Q: The target is a TetR family transcriptional regulator from Bacillales: MDKIDRRILKSRQAIQLTFLQMLVTDGFDEITVKHIAETANISRKTFYLHYLDKYDLLDKIVDDHIAQLREICDQKQDKGIIEGSILWFAYFEEHKSFFAALFKSQGASSFRKKLLSFTMWEINKKLNEDSHPIIDRHIFLKFLGTATMGVLESYVLEEVDSDIETVAKQVVQLYEKHI

The starting design is a 71-residue minibinder: SKRDVLRAVKAEQEAEIREEFGGDSGEALSVLNEEFADAMDMAEEEDLEELLARKEEQFEALMRRFDELLQ

Co-folded model of the target and the binder:
Amino acid sequence: MDKIDRRILKSRQAIQLTFLQMLVTDGFDEITVKHIAETANISRKTFYLHYLDKYDLLDKIVDDHIAQLREICDQKQDKGIIEGSILWFAYFEEHKSFFAALFKSQGASSFRKKLLSFTMWEINKKLNEDSHPIIDRHIFLKFLGTATMGVLESYVLEEVDSDIETVAKQVVQLYEKHI
Amino acid sequence: SKRDVLRAVKAEQEAEIREEFGGDSGEALSVLNEEFADAMDMAEEEDLEELLARKEEQFEALMRRFDELLQ
């Protein structure tokens, strides 16, 4: 990697680090490109070389999180449903302050649709084709995905007292009662 | 002036948001205002052509985002 490539990588990393710190302290809705650039000690033109705006920056960070979580799920595909659920929730625990800040903001709400879609996709991979022959599969996936997202949000916002393993196991137990 | 051109483009984009989203335009208009405030602040430092190109790309992204959110 030559000198120019390392300088570009350092600018992108500085922007992301600054954004993540401001997200946790100030919340997404209070962040501006001007403030990111000033805090990261770069020009706004340098910011715009990497990102279109703060929404583009957030989208790319969320996409990276989903890609990392997908890789974890793919590598542990042969594990049981309970162990897979624990890994799923553990990822959000590892990044709890980030996701808590997103759940609290109005301007960052697009991540909810992305995460719900991914969650439904993962649930669909775990279900047998014949799990509920009477219930429309899309309605069933939407039900389970939405419920999982609601539990995740409550956990991340510290609205439930149970630890991560208990939450993950009980979500699976609820699935099993509806399968 | 650069600011006059930016105000005219903003008004045009506001009208397009209202035409597309109607009574559900509030959040989209708020984002538009925020991004034009940044463009206005940069007008003394950046070429108008660069400002307008970025604003067009930002507007396209805004329209896509709210079209998806309001489905």
């Amino acid at each position: 990697m030559d000198k120019i490539d390392r300088r570009i990588l350092k600018s992108r990393q500085a922007i992301q680090l600054t954004f993540l710190q401001m997200l946790v302290t100030d919340g997404f809705d209070e962040i501006t490109v001007k403030h990111i650039a000033e805090t990261a000690n770069i020009s706004r033109k340098t910011f715009y070389l990497h990102y279109l705006d703060k929404y583009d920056l957030l989208d790319k960070i969320v996409d990276d999180h989903i890609a990392q979580l997908r890789e974890i799920c793919d590598q542990k595909q042969d594990k049981g449903i309970i162990e897979g659920s624990i890994l799923w929730f553990a990822y959000f625990e590892e990044h709890k302050s980030f996701f808590a800040a997103l759940f609290k903001s109005q301007g960052a709400s697009s991540f909810r649709k992305k995460l719900l879609s991914f969650t439904m996709w993962e649930i669909n991979k775990k279900l047998n084709e014949d799990s509920h022959p009477i219930i429309d599969r899309h309605i069933f996936l939407k039900f389970l995905g939405t419920a999982t997202m609601g539990v995740l949000e409550s956990y991340v916002l510290e609205e439930v007292d149970s630890d991560i393993e208990t939450v993950a196991k009980q979500v699976v137990q609820l699935y099993e009662k509806h399968i | 002036s650069k600011r006059d051109v930016l105000r005219a483009v903003k008004a045009e984009q506001e009208a397009e948001i209202r035409e597309e989203f109607g009574g559900d335009s509030g959040e989209a208009l708020s984002v538009l205002n925020e991004e034009f405030a940044d463009a206005m602040d940069m007008a003394e430092e950046e070429d108008l052509e660069e400002l307008l190109a970025r604003k067009e790309e930002q507007f396209e992204a805004l329209m896509r985002r709210f079209d998806e959110l309001l489905q």

Where do they meet?

A: The binder's second and third helices lie against a mostly helical site. The target offers positive charges at K34, R44, K45 and K54, a negative one at D53, and packing surfaces at Y48, L52 and Y55, while its S110 and K113 meet the binder's far end. All structures and changes in binding described here are predictions rather than measurements. Each candidate is compared with the template, the best design so far.

Q: What does Q58->M + R65->N do?

A: In binder helix 3, Q58 rests on target L52 and hydrogen-bonds to its backbone, while R65 lies against target Y55. Predicted affinity decreases sharply. No reliable bound arrangement emerges. Methionine cannot donate glutamine's hydrogen bond, which may matter, but either mutation could be responsible.

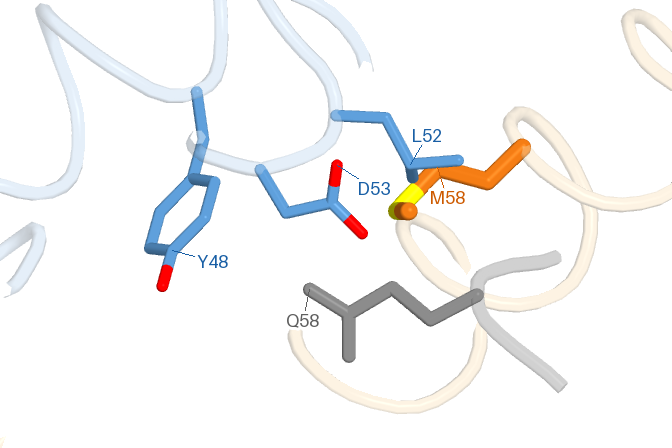
Q58->M is overlaid on the template's pose, with the old side chain gray, the new one orange and target Y48, L52 and D53 blue. Each close-up shows one of several predicted models, with close polar atoms joined by dashes; the discussion ignores those that don't recur across predictions.

Q: And A61->M + R65->Y?

A: Binder A61, also in helix 3, only grazes target L52, and R65 leans on target Y55. This candidate ranks far worse, and its placement is uncertain. Methionine might crowd the interface, or a rigid ring might fit poorly where flexible arginine lay.

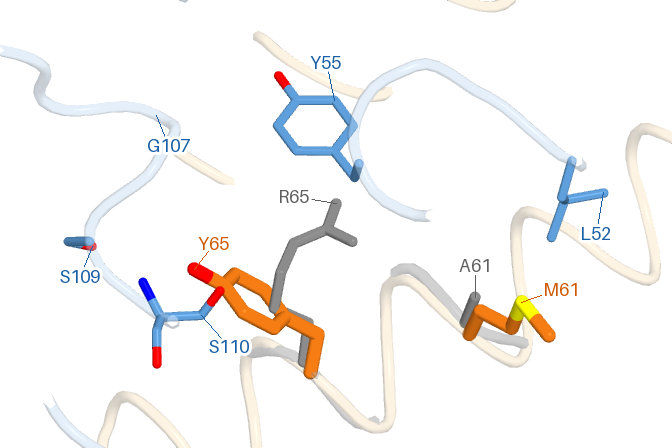
A61->M + R65->Y is laid onto the template's pose near target L52, Y55 and S110.

Q: How does E34->D + E46->M fare?

A: Binder E34, in helix 2, forms a salt bridge with target K54 and a hydrogen bond with Y55. The binder's loop residue E46 brushes target K45. The pair underperforms badly in silico, with no dependable docking. Aspartate keeps the charge but is one carbon shorter, so it may miss its partners, though the loop mutation could also contribute.

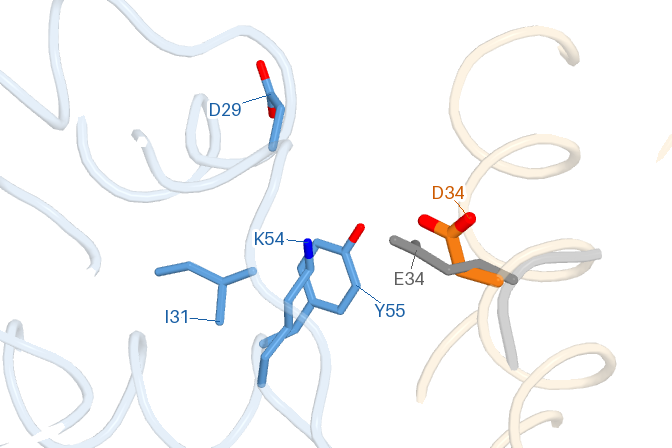
E34->D appears with target D29, I31, K54 and Y55.

Q: What about R65->E alone?

A: This reverses the charge of the residue lying on target Y55. Predicted affinity is much lower, and the binder cannot be placed with confidence. Here the loss belongs to one position. Arginine's long chain and flat, positive tip probably suit an aromatic neighbor better than a carboxylate does.

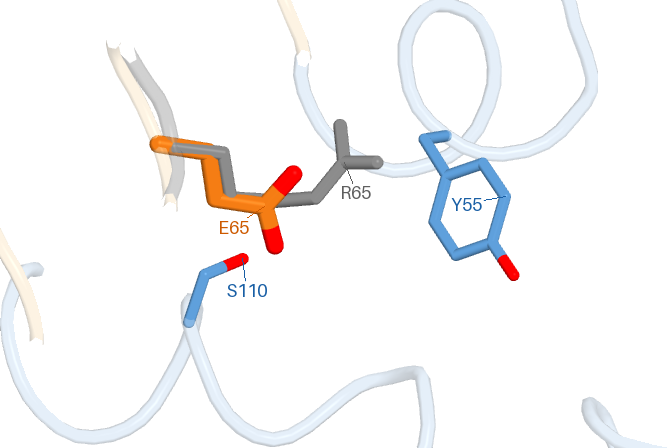
R65->E is superimposed on the template's pose beside target Y55 and S110.

Q: What happens with E57->R?

A: Binder E57, in helix 3, sits against target L52. Predicted affinity increases, and this becomes the template. Arginine keeps the L52 contact, while binder L69 loses a backbone hydrogen bond to target K113. The contacts do not explain the gain, though a positive charge might ease repulsion within this very acidic binder.

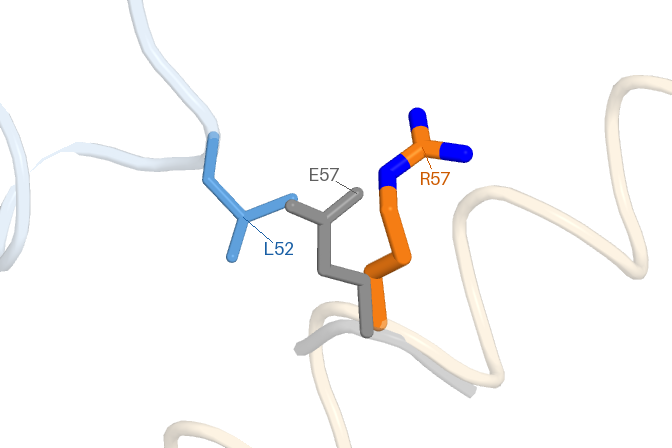
E57->R is shown beside target L52.

Q: Where does D38->N + Q58->E land?

A: Binder D38, in helix 2, makes a salt bridge with target R44 and a hydrogen bond with Y48, and binder Q58 bonds to the target backbone at L52. The candidate ranks far worse and has no trustworthy pose. Both mutations preserve shape while altering charge and hydrogen bonding, which suggests that shape alone is insufficient at one position or both.

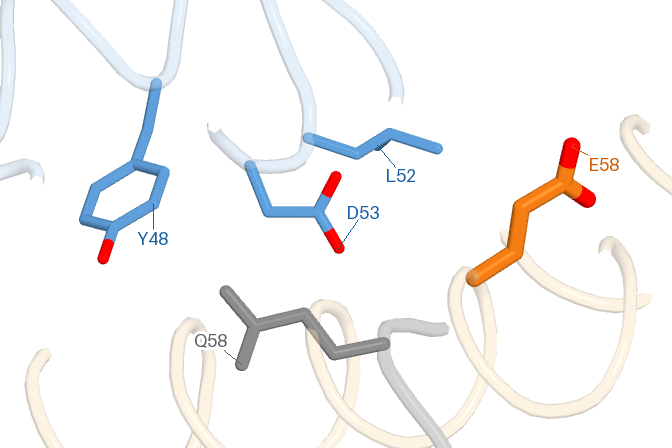
Q58->E is drawn with target Y48, L52 and D53.

Q: And D38->Y by itself?

A: It replaces that same acid, the partner of target R44 and Y48. Predicted affinity decreases steeply, leaving the binding geometry unresolved. Both replacements of D38 remove its charge, consistent with an important salt bridge, although tyrosine's bulk may also interfere.

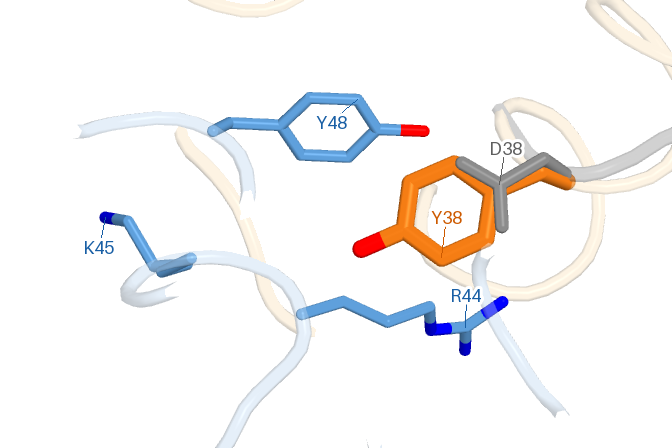
D38->Y is overlaid on the template's pose near target R44, K45 and Y48.

Q: What comes of G23->S?

A: G23 lies in a binder loop without lasting target contact. Predicted affinity is essentially unchanged, so the template keeps glycine. Serine also stays clear of the target, which probably explains the indifference. Elsewhere, binder E35 settles against target D53 without evident benefit.

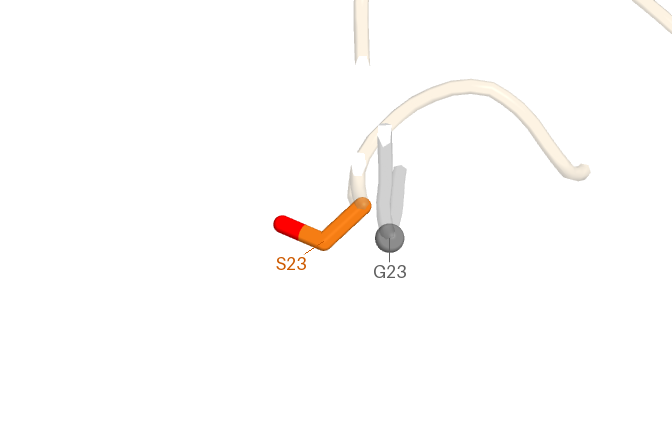
G23->S is shown with no target residue near enough to draw.

Q: How about E46->Q + E50->Y?

A: In this template, binder E46 rests against target K45, and E50, in binder helix 3, forms a salt bridge with that lysine. The candidate underperforms heavily in silico. No convincing complex is predicted. Removing both acids may leave K45 without a countercharge, or the tyrosine may be hard to accommodate.

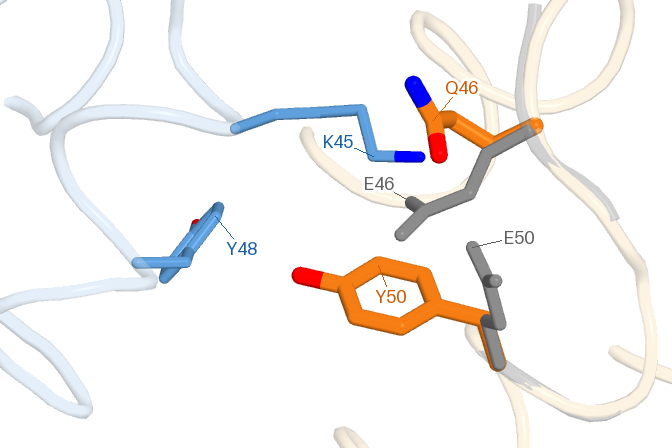
E46->Q + E50->Y is laid onto the template's pose by target K45 and Y48.

Q: What does E50->D give?

A: It shortens the acid paired with target K45. The two designs rank about equally, and the template stays. Aspartate makes no persistent target contact, while binder E35 comes to rest on target D53. This salt bridge therefore seems dispensable, at least with the binder's acidic E46 still present.

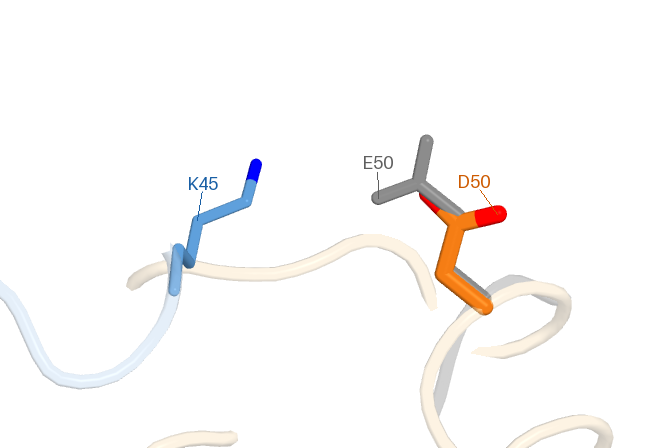
E50->D appears beside target K45.

Q: And V31->I + L69->E?

A: Binder V31, in helix 2, lies against target Y55, and L69, near the end of binder helix 3, skims target S109, S110 and K113. Predicted affinity is lower. Isoleucine retains the Y55 contact, and glutamate gains a hydrogen bond to S109. That bond may not repay the cost of drawing a charge out of water, or the larger isoleucine may fit less well.

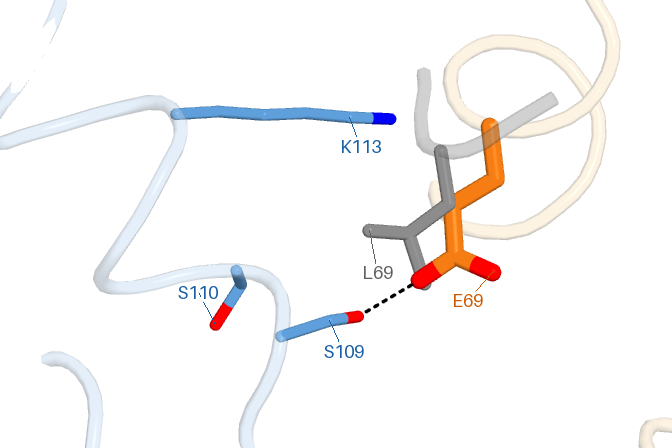
L69->E is drawn with target S109, S110 and K113.

Q: What is the result of E35->I + Q58->G?

A: Binder E35, in helix 2, sits near the like charge of target D53, while binder Q58 holds target L52. Predicted affinity decreases greatly, with no clear docking position. Glycine removes the glutamine side chain and tends to destabilize helices, which could outweigh any relief of repulsion. Isoleucine's own effect is unknown.

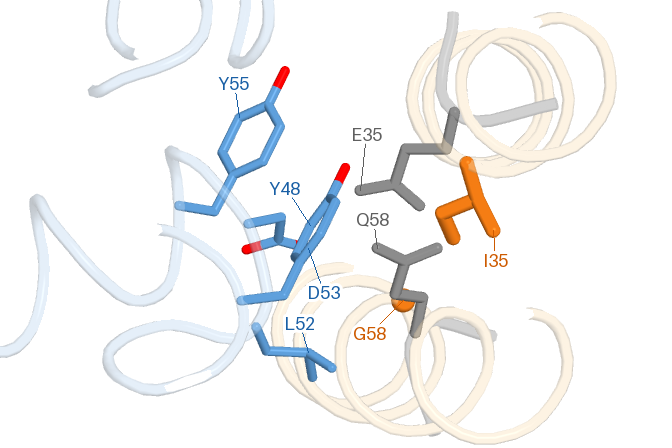
E35->I + Q58->G is superimposed on the template's pose near target Y48, L52, D53 and Y55.

Q: What about Q58->W?

A: This puts a large ring where glutamine touches target L52 and bonds to its backbone. It ranks worse. Tryptophan contacts target L52 and D53 and hydrogen-bonds to D53, but the backbone bond disappears. Binder D41 also loses its packing against target R44, as does binder R57 against L52. The ring seems to gain local contacts at the expense of the wider fit.

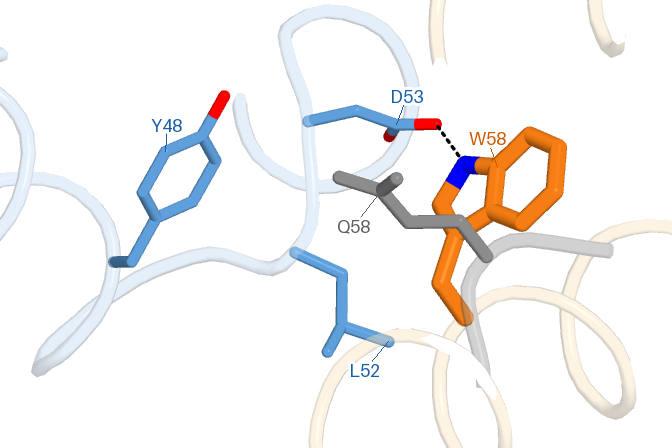
Q58->W is shown among target Y48, L52 and D53.

Q: How does E34->W + E46->Q compare?

A: Binder E34 pairs with target K54, and binder E46 leans on target K45. Predicted affinity is far lower, and the pose is too uncertain to read. Each mutation removes an acid beside a lysine, and tryptophan adds bulk, so lost attraction and crowding are both plausible.

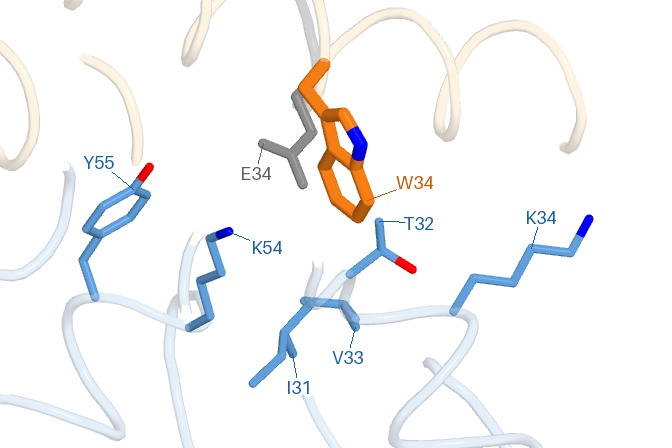
E34->W is overlaid on the template's pose near target residues including V33, K34, K54 and Y55.

Q: And D41->E + M42->I?

A: In binder helix 2, D41 forms salt bridges with target K34 and R44, and M42 nestles against target R44 and Y48. The candidate ranks much worse. Glutamate keeps both bridges, but isoleucine hardly reaches either partner. Binder D38 gains packing against Y48, while binder E50 loses its bridge to target K45. Losing methionine's reach is a likely cause, although neither mutation is tested alone.

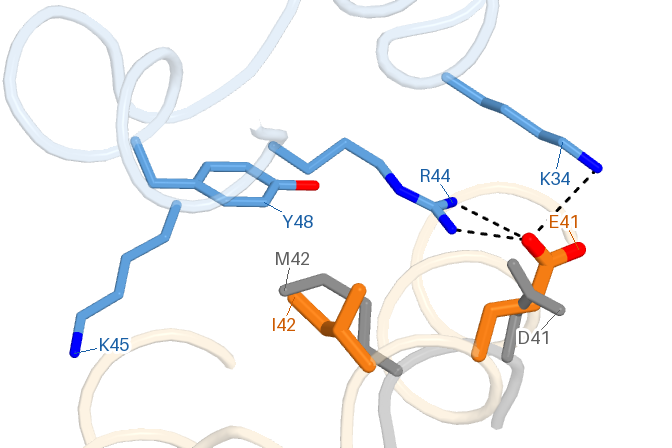
D41->E + M42->I appears with target K34, R44, K45 and Y48.

Q: What happens with D24->R + E44->D?

A: Neither binder residue, D24 in a loop or E44 in helix 2, touches the target consistently. The candidate outperforms the template in silico, so both mutations are carried forward alongside R57. The new side chains make no stable target contact either, leaving the gain unexplained. An effect on overall charge or the binder's fold is possible.

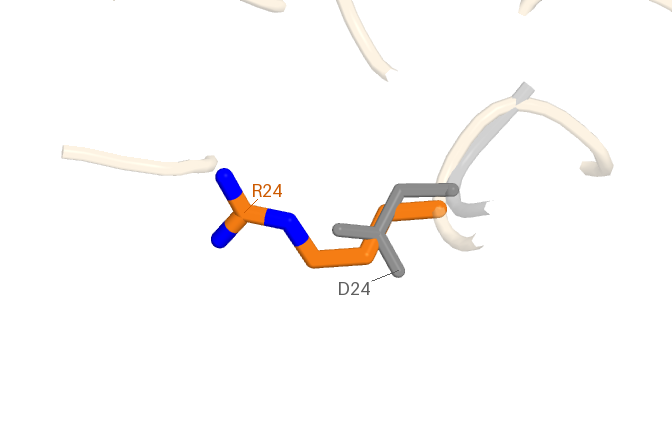
D24->R is shown without target residues, as none lies close enough.

Q: Where does E27->I land?

A: Binder E27, early in helix 2, lightly touches target Q106 and G107. Predicted affinity decreases. Isoleucine has no regular contact there, so a hydrophobic group may simply be left facing water where a polar one is more comfortable.

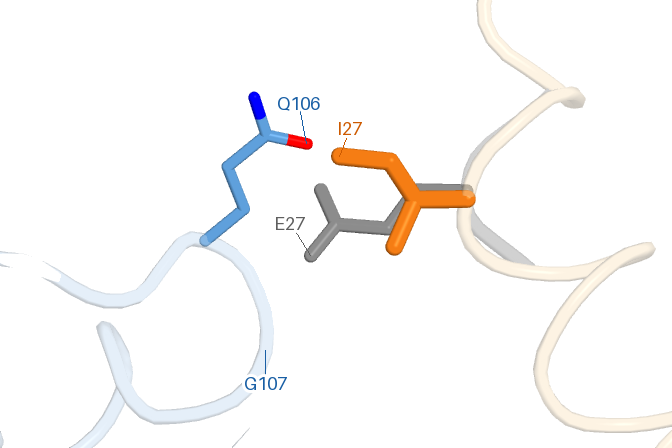
E27->I is drawn near target Q106 and G107.

Q: What does R3->K + E35->H do?

A: Binder R3, in helix 1, has no sustained target contact, and binder E35 still faces the negative charge of target D53. Predicted affinity is higher, making this the template. Histidine lies against D53 and hydrogen-bonds to it, and binder E34 gains packing and a hydrogen bond with target Y55. K3 stays off the interface. Turning repulsion into a hydrogen bond is the likelier explanation, but the two mutations are not separated.

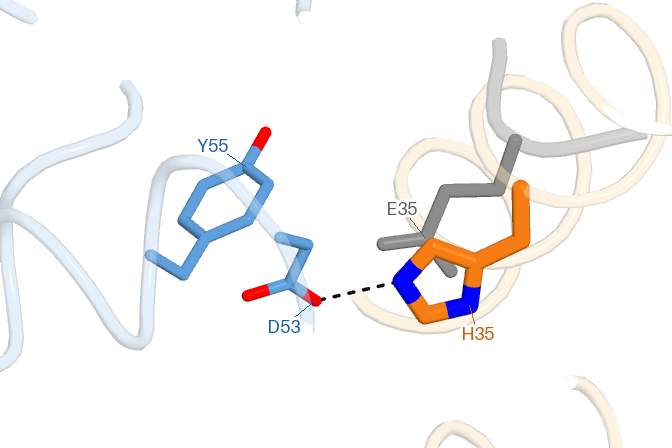
E35->H appears beside target D53 and Y55.

Q: Which design is best overall?

A: The one carrying R3->K + D24->R + E35->H + E44->D + E57->R, which ranks far better than the start and has a confidently predicted interface: SKKDVLRAVKAEQEAEIREEFGGRSGEALSVLNEHFADAMDMADEEDLEELLARKERQFEALMRRFDELLQ

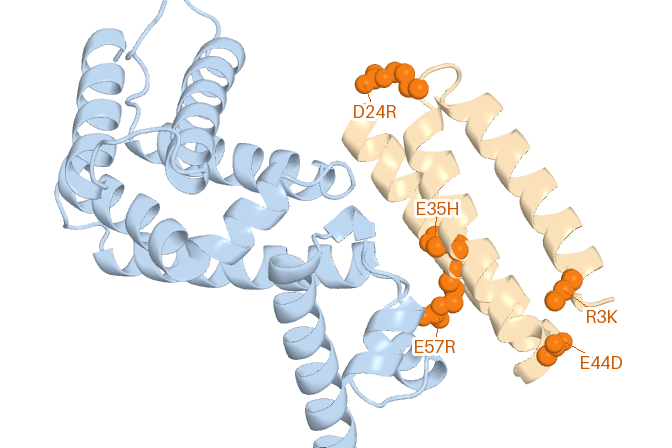
The whole complex shows the target in pale blue and the binder in pale orange, with side chains that differ from the start as orange spheres.

Q: So what does this target want from a binder?

A: The predictions favor acids along binder helix 2: D38 for target R44 and Y48, D41 for target K34 and R44, and the longer E34 for target Y55. Opposite target D53, they favor a hydrogen-bonding partner such as H35 over another acid. For packing, they favor keeping a long, flexible M42 on target R44, V31 and R65 on target Y55, and Q58 on target L52, where its amide also reaches the backbone. Binder R54 on target Y48 and E68 by target K113 are part of the modelled interface but remain untested.

Single mutations support keeping binder D38, Q58, R65 and the peripheral E27, and favor arginine at 57, while E50 tolerates shortening. The other preferences rest on paired mutations and are less certain. The predictions disfavor stripping acids from beside the target's lysines and arginine, putting large rings in place of hydrogen-bonding side chains, and placing an acid at binder position 65.